# Exploring a nanobody interface with a DUF721 protein

The target is a DUF721 domain-containing protein from Coxiellaceae.

Target sequence: MQTHDPKSIKQCFQSRSLRLIVQQVRKILAIEKCLNQILPTEIISHYRIVNISQKTLILQLENSALATRVYYLIPHLLEQFTKQKLIGIQKVQCKVCPDFHRVKI

Starting nanobody, numbered sequentially along the chain: QVQLVESGGGLVQAGGSLRLSCAASGFTLSGLSVYWYRQAPGKEREWVAAITGSGDLREYADSVKGRFTISRDNAKNTVYLQMNSLKPEDTAVYYCYVFYGGDYWGQGTQVTVSA

In silico complex, binder last:
Amino acid sequence: MQTHDPKSIKQCFQSRSLRLIVQQVRKILAIEKCLNQILPTEIISHYRIVNISQKTLILQLENSALATRVYYLIPHLLEQFTKQKLIGIQKVQCKVCPDFHRVKI
Amino acid sequence: QVQLVESGGGLVQAGGSLRLSCAASGFTLSGLSVYWYRQAPGKEREWVAAITGSGDLREYADSVKGRFTISRDNAKNTVYLQMNSLKPEDTAVYYCYVFYGGDYWGQGTQVTVSA
């Protein structure tokens, strides 16, 4: 059965269009699925997509060690993004954000 | 052993509510996209709801929007689907799904909504 292509809603303070919100959350879900197929399992769930704009994917990692590991995987990520025809991502940036794993609920 | 286990299904009258649970063992759901699907007898499995790994953004199929709410409790390693204002057409087996080094589906939980 089909297990992909879920509807989505993006997290965006500045977006007002429902179509734009839906398109961005769908993008986030597709990129997460692609990243989770490529990244080592010990990195999965330790990154967060912060932004997808101007063909640049911005990832936050919880520490500098993880960010360095992902940085050296960027050429492979870009190759796989092209191979899978998911999105027009041309650049990946890694940033460290030590507190993004904190439970806010 | 890596697995997902759904629970909380049952028989309920139209207009009623149920809360489904998807508990993970052998891996952590925190930071992963989690999906709910359902399959009615004789029909194809259809997507119902999703919660993103990045920022816990939520999306729903049009047929359930406003009635169903997906949520995550990382302390319990569990994702929920709160189903309100249930209709007979919501009758189906409900599955949770994640991708984590491979496709993982739960065994499903039956929801039956009587008129």

All structures and binding outcomes here are computed predictions, not assay measurements.

## 1. What does G53P do in CDR2?

The nanobody's G53 hydrogen-bonds through its backbone to target E32.

Prediction: The mutation is expected to hurt, and the variant has no reliable pose. Proline lacks a backbone NH and restricts the loop's shape, either of which could disrupt that bond.

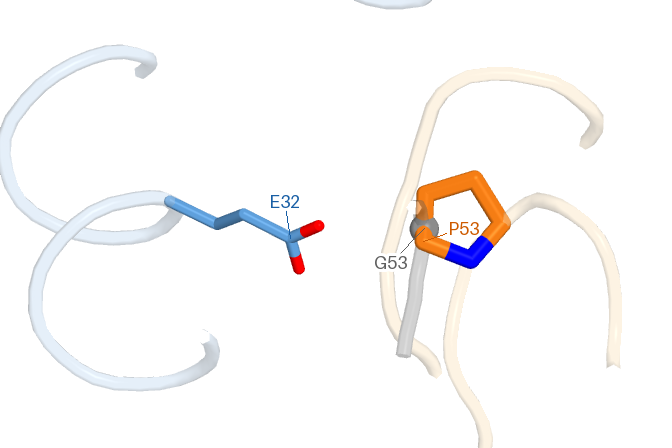
G53P overlaid on the baseline pose near target E32, with the old side chain gray, the new one orange and target residues blue. Only one of the repeated predictions is pictured each time, with dashes for its possible hydrogen bonds; the text follows the consensus of the predictions, so the two can differ.

## 2. How does S33W fare in CDR1?

Binder S33 also hydrogen-bonds to target E32.

Prediction: The modelled interaction gets weaker, with no convincing docked position. Tryptophan is probably too bulky for the space serine occupies.

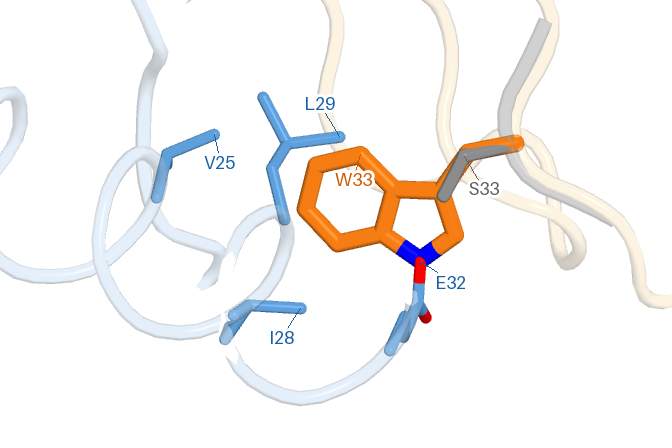
S33W overlaid on the baseline pose, with target V25, I28, L29 and E32.

## 3. Does L57I make a difference?

L57, in the binder's CDR2, rests against target V25.

Prediction: This variant comes out behind, and its placement is uncertain. Isoleucine is similarly hydrophobic but branches closer to the backbone, so shape may be what matters.

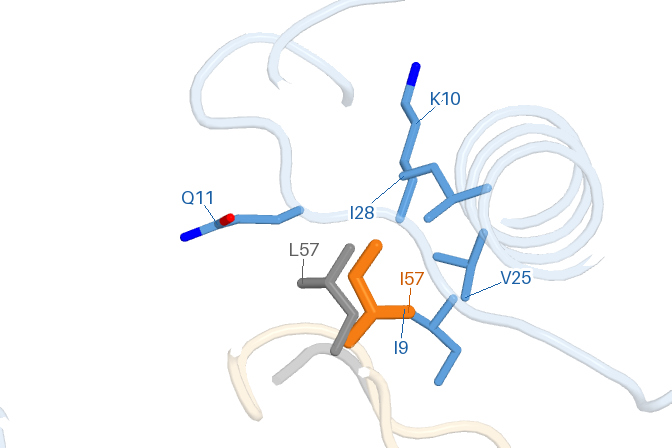
L57I overlaid on the baseline pose, with target residues including V25 and I28.

## 4. What happens with G31H?

Binder G31, in CDR1, only grazes target S45.

Prediction: Histidine is predicted to be damaging, leaving no dependable pose. Its rigid, polar ring may fit poorly here, though the contacts do not settle why.

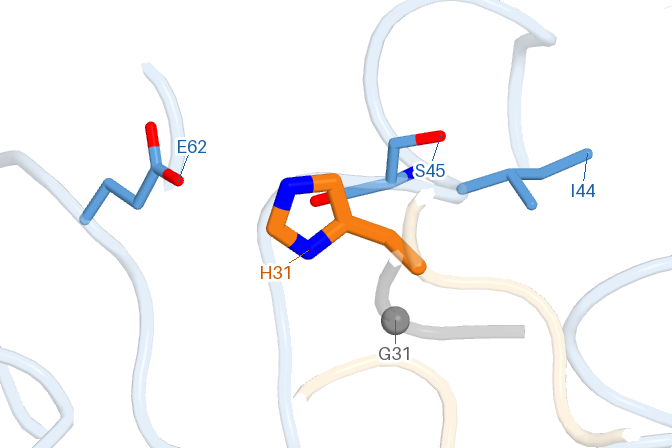
G31H with target I44, S45 and E62.

## 5. What does G101F do in CDR3?

The binder's G101 lightly brushes target T41 and I44.

Prediction: The change is predicted to diminish binding, and the complex is poorly defined. The loop may need glycine's compactness or flexibility.

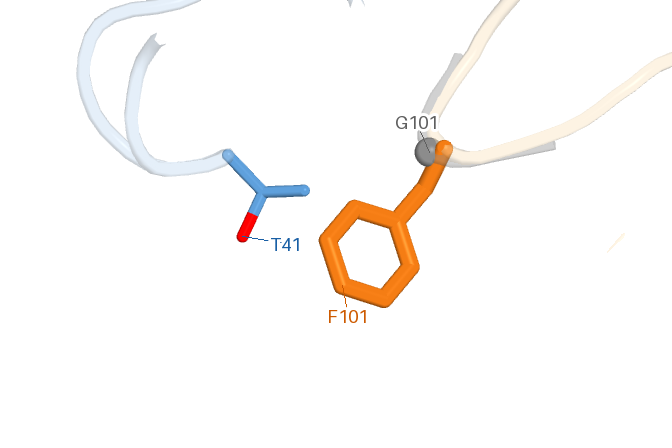
G101F overlaid on the baseline pose beside target T41.

## 6. How does G31L compare?

Binder G31 makes only glancing contact with target S45.

Prediction: Leucine is expected to help, and G31L becomes the baseline. L31 packs against target S45 and F100, while the pose shifts and binder Y35 loses its packing against target L29. A flexible, nonpolar side chain plausibly suits the surface by F100 better than histidine does.

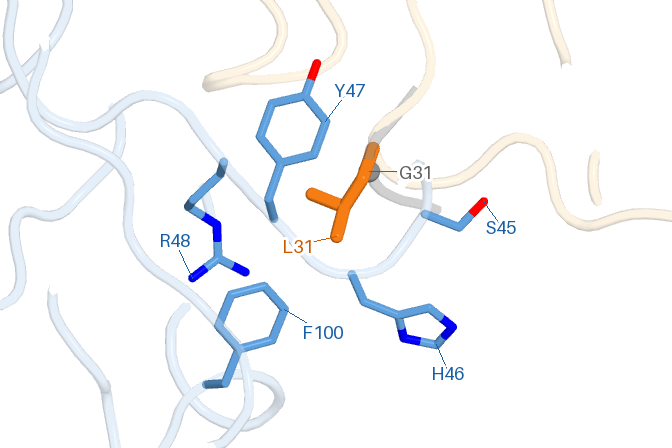
G31L with target S45, H46, Y47, R48 and F100.

## 7. What about L32F next door?

In the new baseline, binder L32 lies against target I44.

Prediction: The modelled interaction gets much weaker, and no trustworthy pose emerges. Phenylalanine is also hydrophobic, so its larger, flat ring is the likely problem.

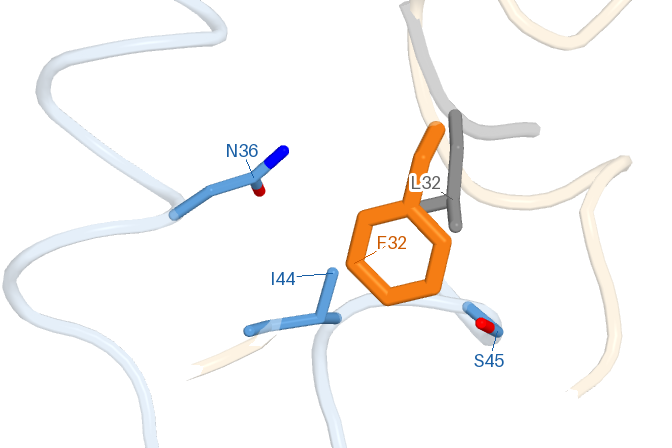
L32F overlaid on the baseline pose, with target N36, I44 and S45.

## 8. What is the effect of S33Y?

Binder S33 still hydrogen-bonds to target E32.

Prediction: The variant comes out far behind, without a settled binding position. Tyrosine keeps a hydroxyl but carries it on a large ring that, like tryptophan's, probably crowds the target helix.

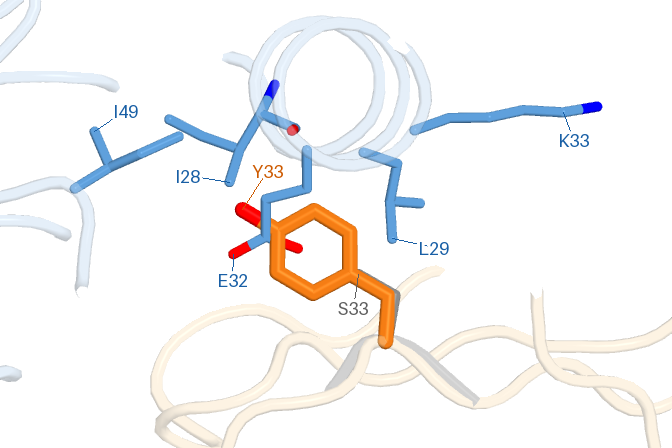
S33Y overlaid on the baseline pose, with target I28, L29, E32, K33 and I49.

## 9. How does L31K play out?

Binder L31 sits against target S45 and F100.

Prediction: Lysine is predicted to be severely damaging, and the docking becomes unreliable. Taken with the histidine and leucine variants, this suggests that the spot prefers nonpolar packing to a polar or charged group.

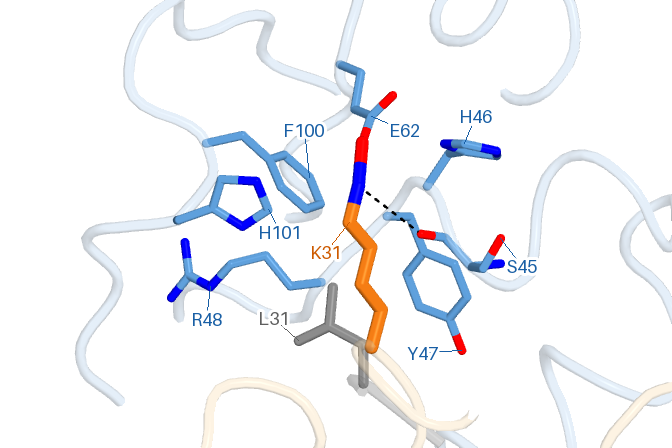
L31K with target residues including S45, R48 and F100.

## 10. What does R58A change?

R58, in the binder's CDR2, has only marginal contact with target V25.

Prediction: The mutation is predicted to boost binding and joins G31L in the baseline. A58 is just as marginal against V25, so contacts do not explain the gain. Removing a positive charge might help near a target rich in lysine and arginine.

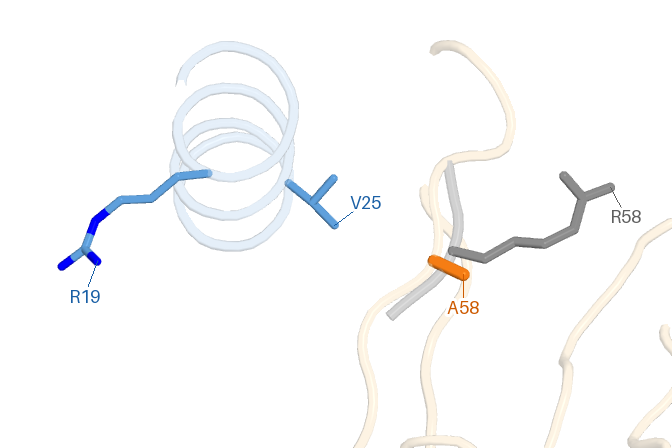
R58A with target R19 and V25.

## 11. Where does T52H lead?

Binder T52, in CDR2, nestles against target I28 and L29.

Prediction: This swap is expected to hurt badly, with no credible pose. Histidine's larger, polar ring probably cannot match threonine's fit against these hydrophobic side chains.

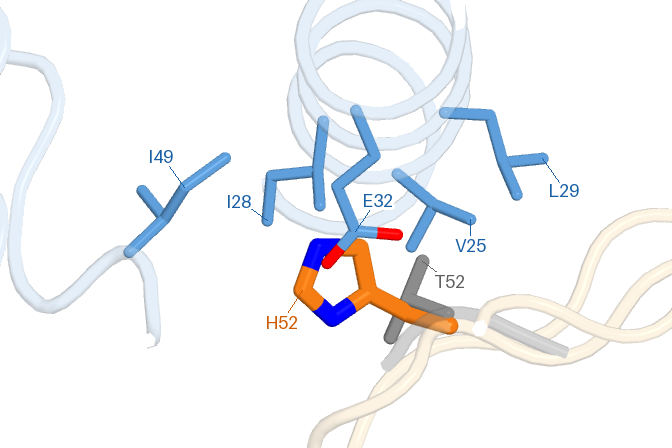
T52H overlaid on the baseline pose, with target residues including I28 and L29.

## 12. How does G53N fare?

The backbone of binder G53 hydrogen-bonds to target E32.

Prediction: The modelled interaction weakens sharply, and the pose is in doubt. Unlike proline, asparagine keeps the backbone NH, so the two results together point to a need for glycine's small size or backbone freedom.

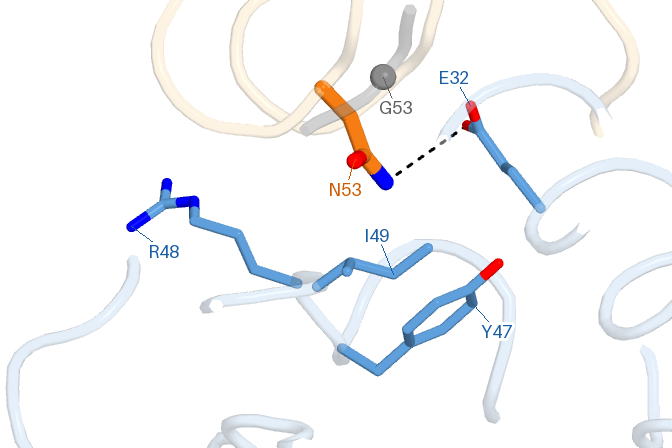
G53N with target E32, Y47, R48 and I49.

## 13. What happens with S33P?

In the current baseline, binder S33 only skims target L29 and E32.

Prediction: Proline is predicted to be advantageous, and S33P is carried forward. P33 packs against target E32. Its compact ring probably fits where aromatics cannot and may steady CDR1, while serine no longer had a hydrogen bond to give up.

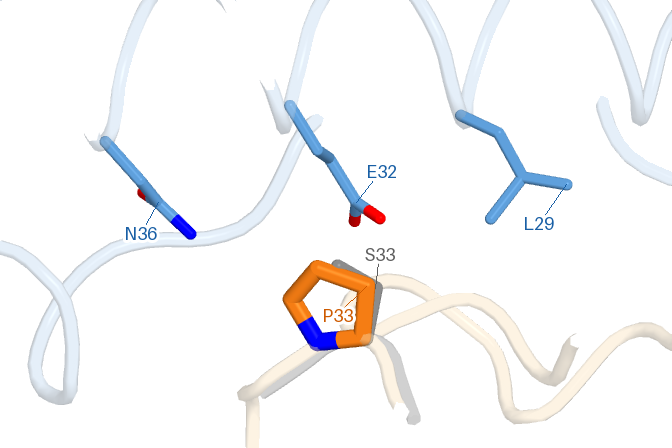
S33P with target L29, E32 and N36.

## 14. What does F99V do in CDR3?

Binder F99 leans on target N36 and Q37.

Prediction: Valine comes out ahead and enters the baseline. V99 keeps those contacts and adds target K33, which binder Y97 now touches too. Binder Y35 regains its packing against target L29 and hydrogen-bonds to that residue's backbone, while binder L31 loses a contact with target R48. The smaller side chain may let the nanobody settle closer to the helix.

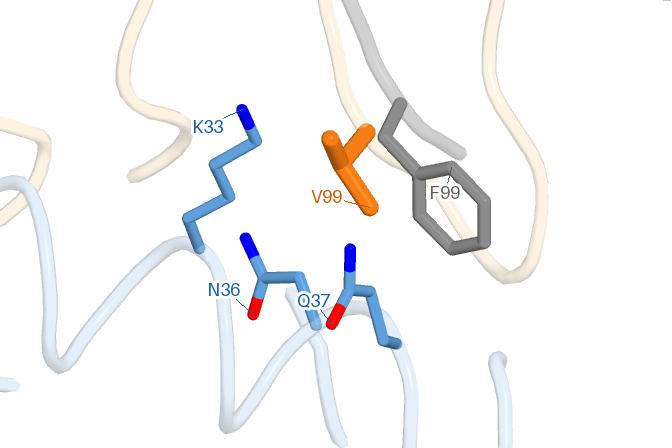
F99V with target K33, N36 and Q37.

## 15. How does G101R compare?

Binder G101 now forms a backbone-to-backbone hydrogen bond with target N36.

Prediction: Arginine is predicted to diminish binding greatly, and the nanobody cannot be placed with confidence. As with phenylalanine, a large side chain probably prevents the loop's close approach.

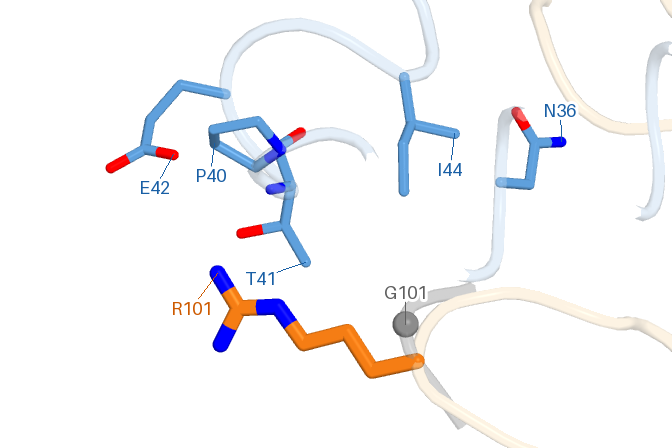
G101R overlaid on the baseline pose, with target residues including N36, T41 and I44.

## 16. Does I51Y matter?

I51, in the binder's CDR2, scarcely reaches target L29.

Prediction: The variant falls far behind and lacks a well-defined pose. Target contacts do not explain this. This isoleucine usually points into a nanobody's core, so tyrosine may distort the support for CDR2.

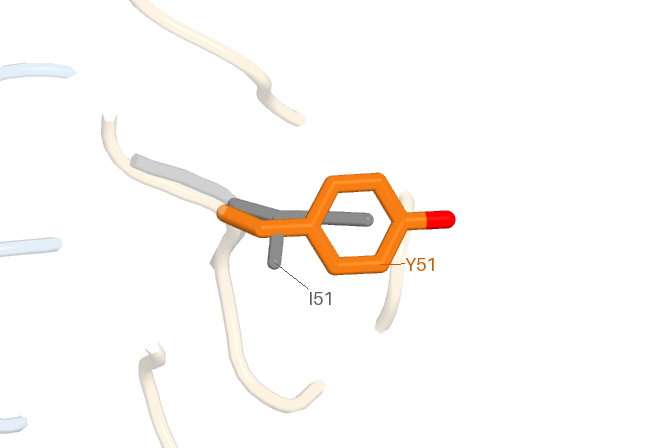
I51Y overlaid on the baseline pose, with no target residue close enough to draw.

## 17. What is the effect of P33Y?

Binder P33 presses against target E32.

Prediction: Tyrosine is expected to hurt substantially, leaving the docking unresolved. This echoes S33W and S33Y, again suggesting too little room for an aromatic ring.

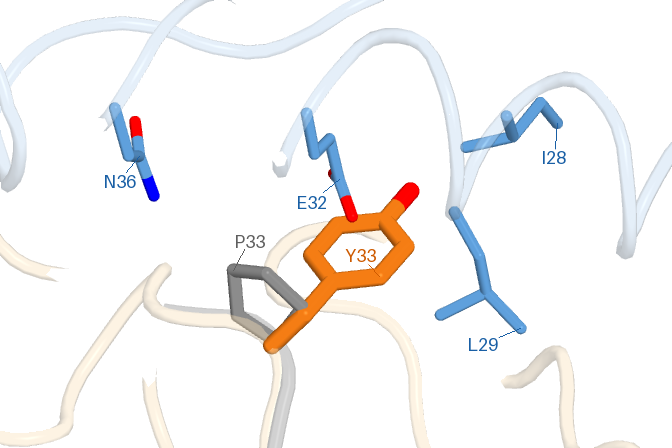
P33Y overlaid on the baseline pose, with target I28, L29, E32 and N36.

## What this target wants from a binder

The best design carries G31L/S33P/R58A/F99V. It comes out far ahead of the starting nanobody in the prediction, with a confidently modelled interface.

Final sequence: QVQLVESGGGLVQAGGSLRLSCAASGFTLSLLPVYWYRQAPGKEREWVAAITGSGDLAEYADSVKGRFTISRDNAKNTVYLQMNSLKPEDTAVYYCYVVYGGDYWGQGTQVTVSA

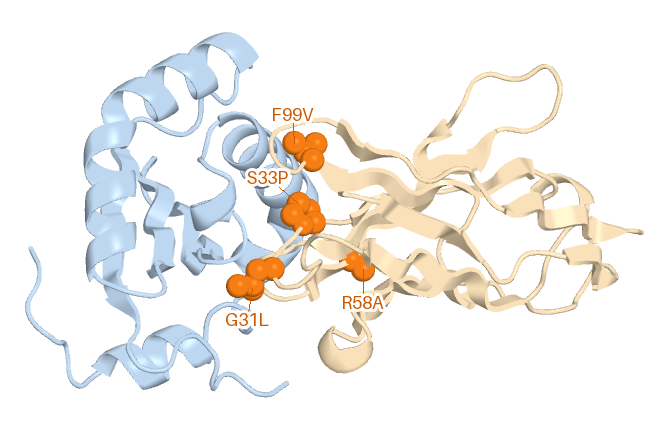
The final complex, with the target pale blue, the binder pale orange and the mutated side chains as orange spheres.

The predictions favor a close fit along the target helix from V25 to Q37. Target E32 is the polar anchor, hydrogen-bonding to the backbone of binder G53 and to both the backbone and side chain of binder S54. S54 also hydrogen-bonds to the backbone of target I49, although no variant tests this serine. Binder Y35, A50, T52 and L57 cover the hydrophobic patch of target V25, I28 and L29.

Elsewhere, the predictions favor modest nonpolar side chains on the binder: leucine at 31 against target S45 and F100, leucine at 32 against I44, proline at 33 against E32, and valine at 99 against K33, N36 and Q37. Binder Y100 adds packing against target T41 and I44. Glycine is preferred at binder positions 53 and 101, where the backbone does the bonding, and alanine is preferred to arginine at 58.

The binder changes to avoid, according to the predictions, are aromatic rings at 32, 33, 51 and 52, histidine or lysine at 31, proline or asparagine at 53, and large side chains at 101. Even isoleucine at 57 is disfavored, which suggests that shape matters here as well as hydrophobicity.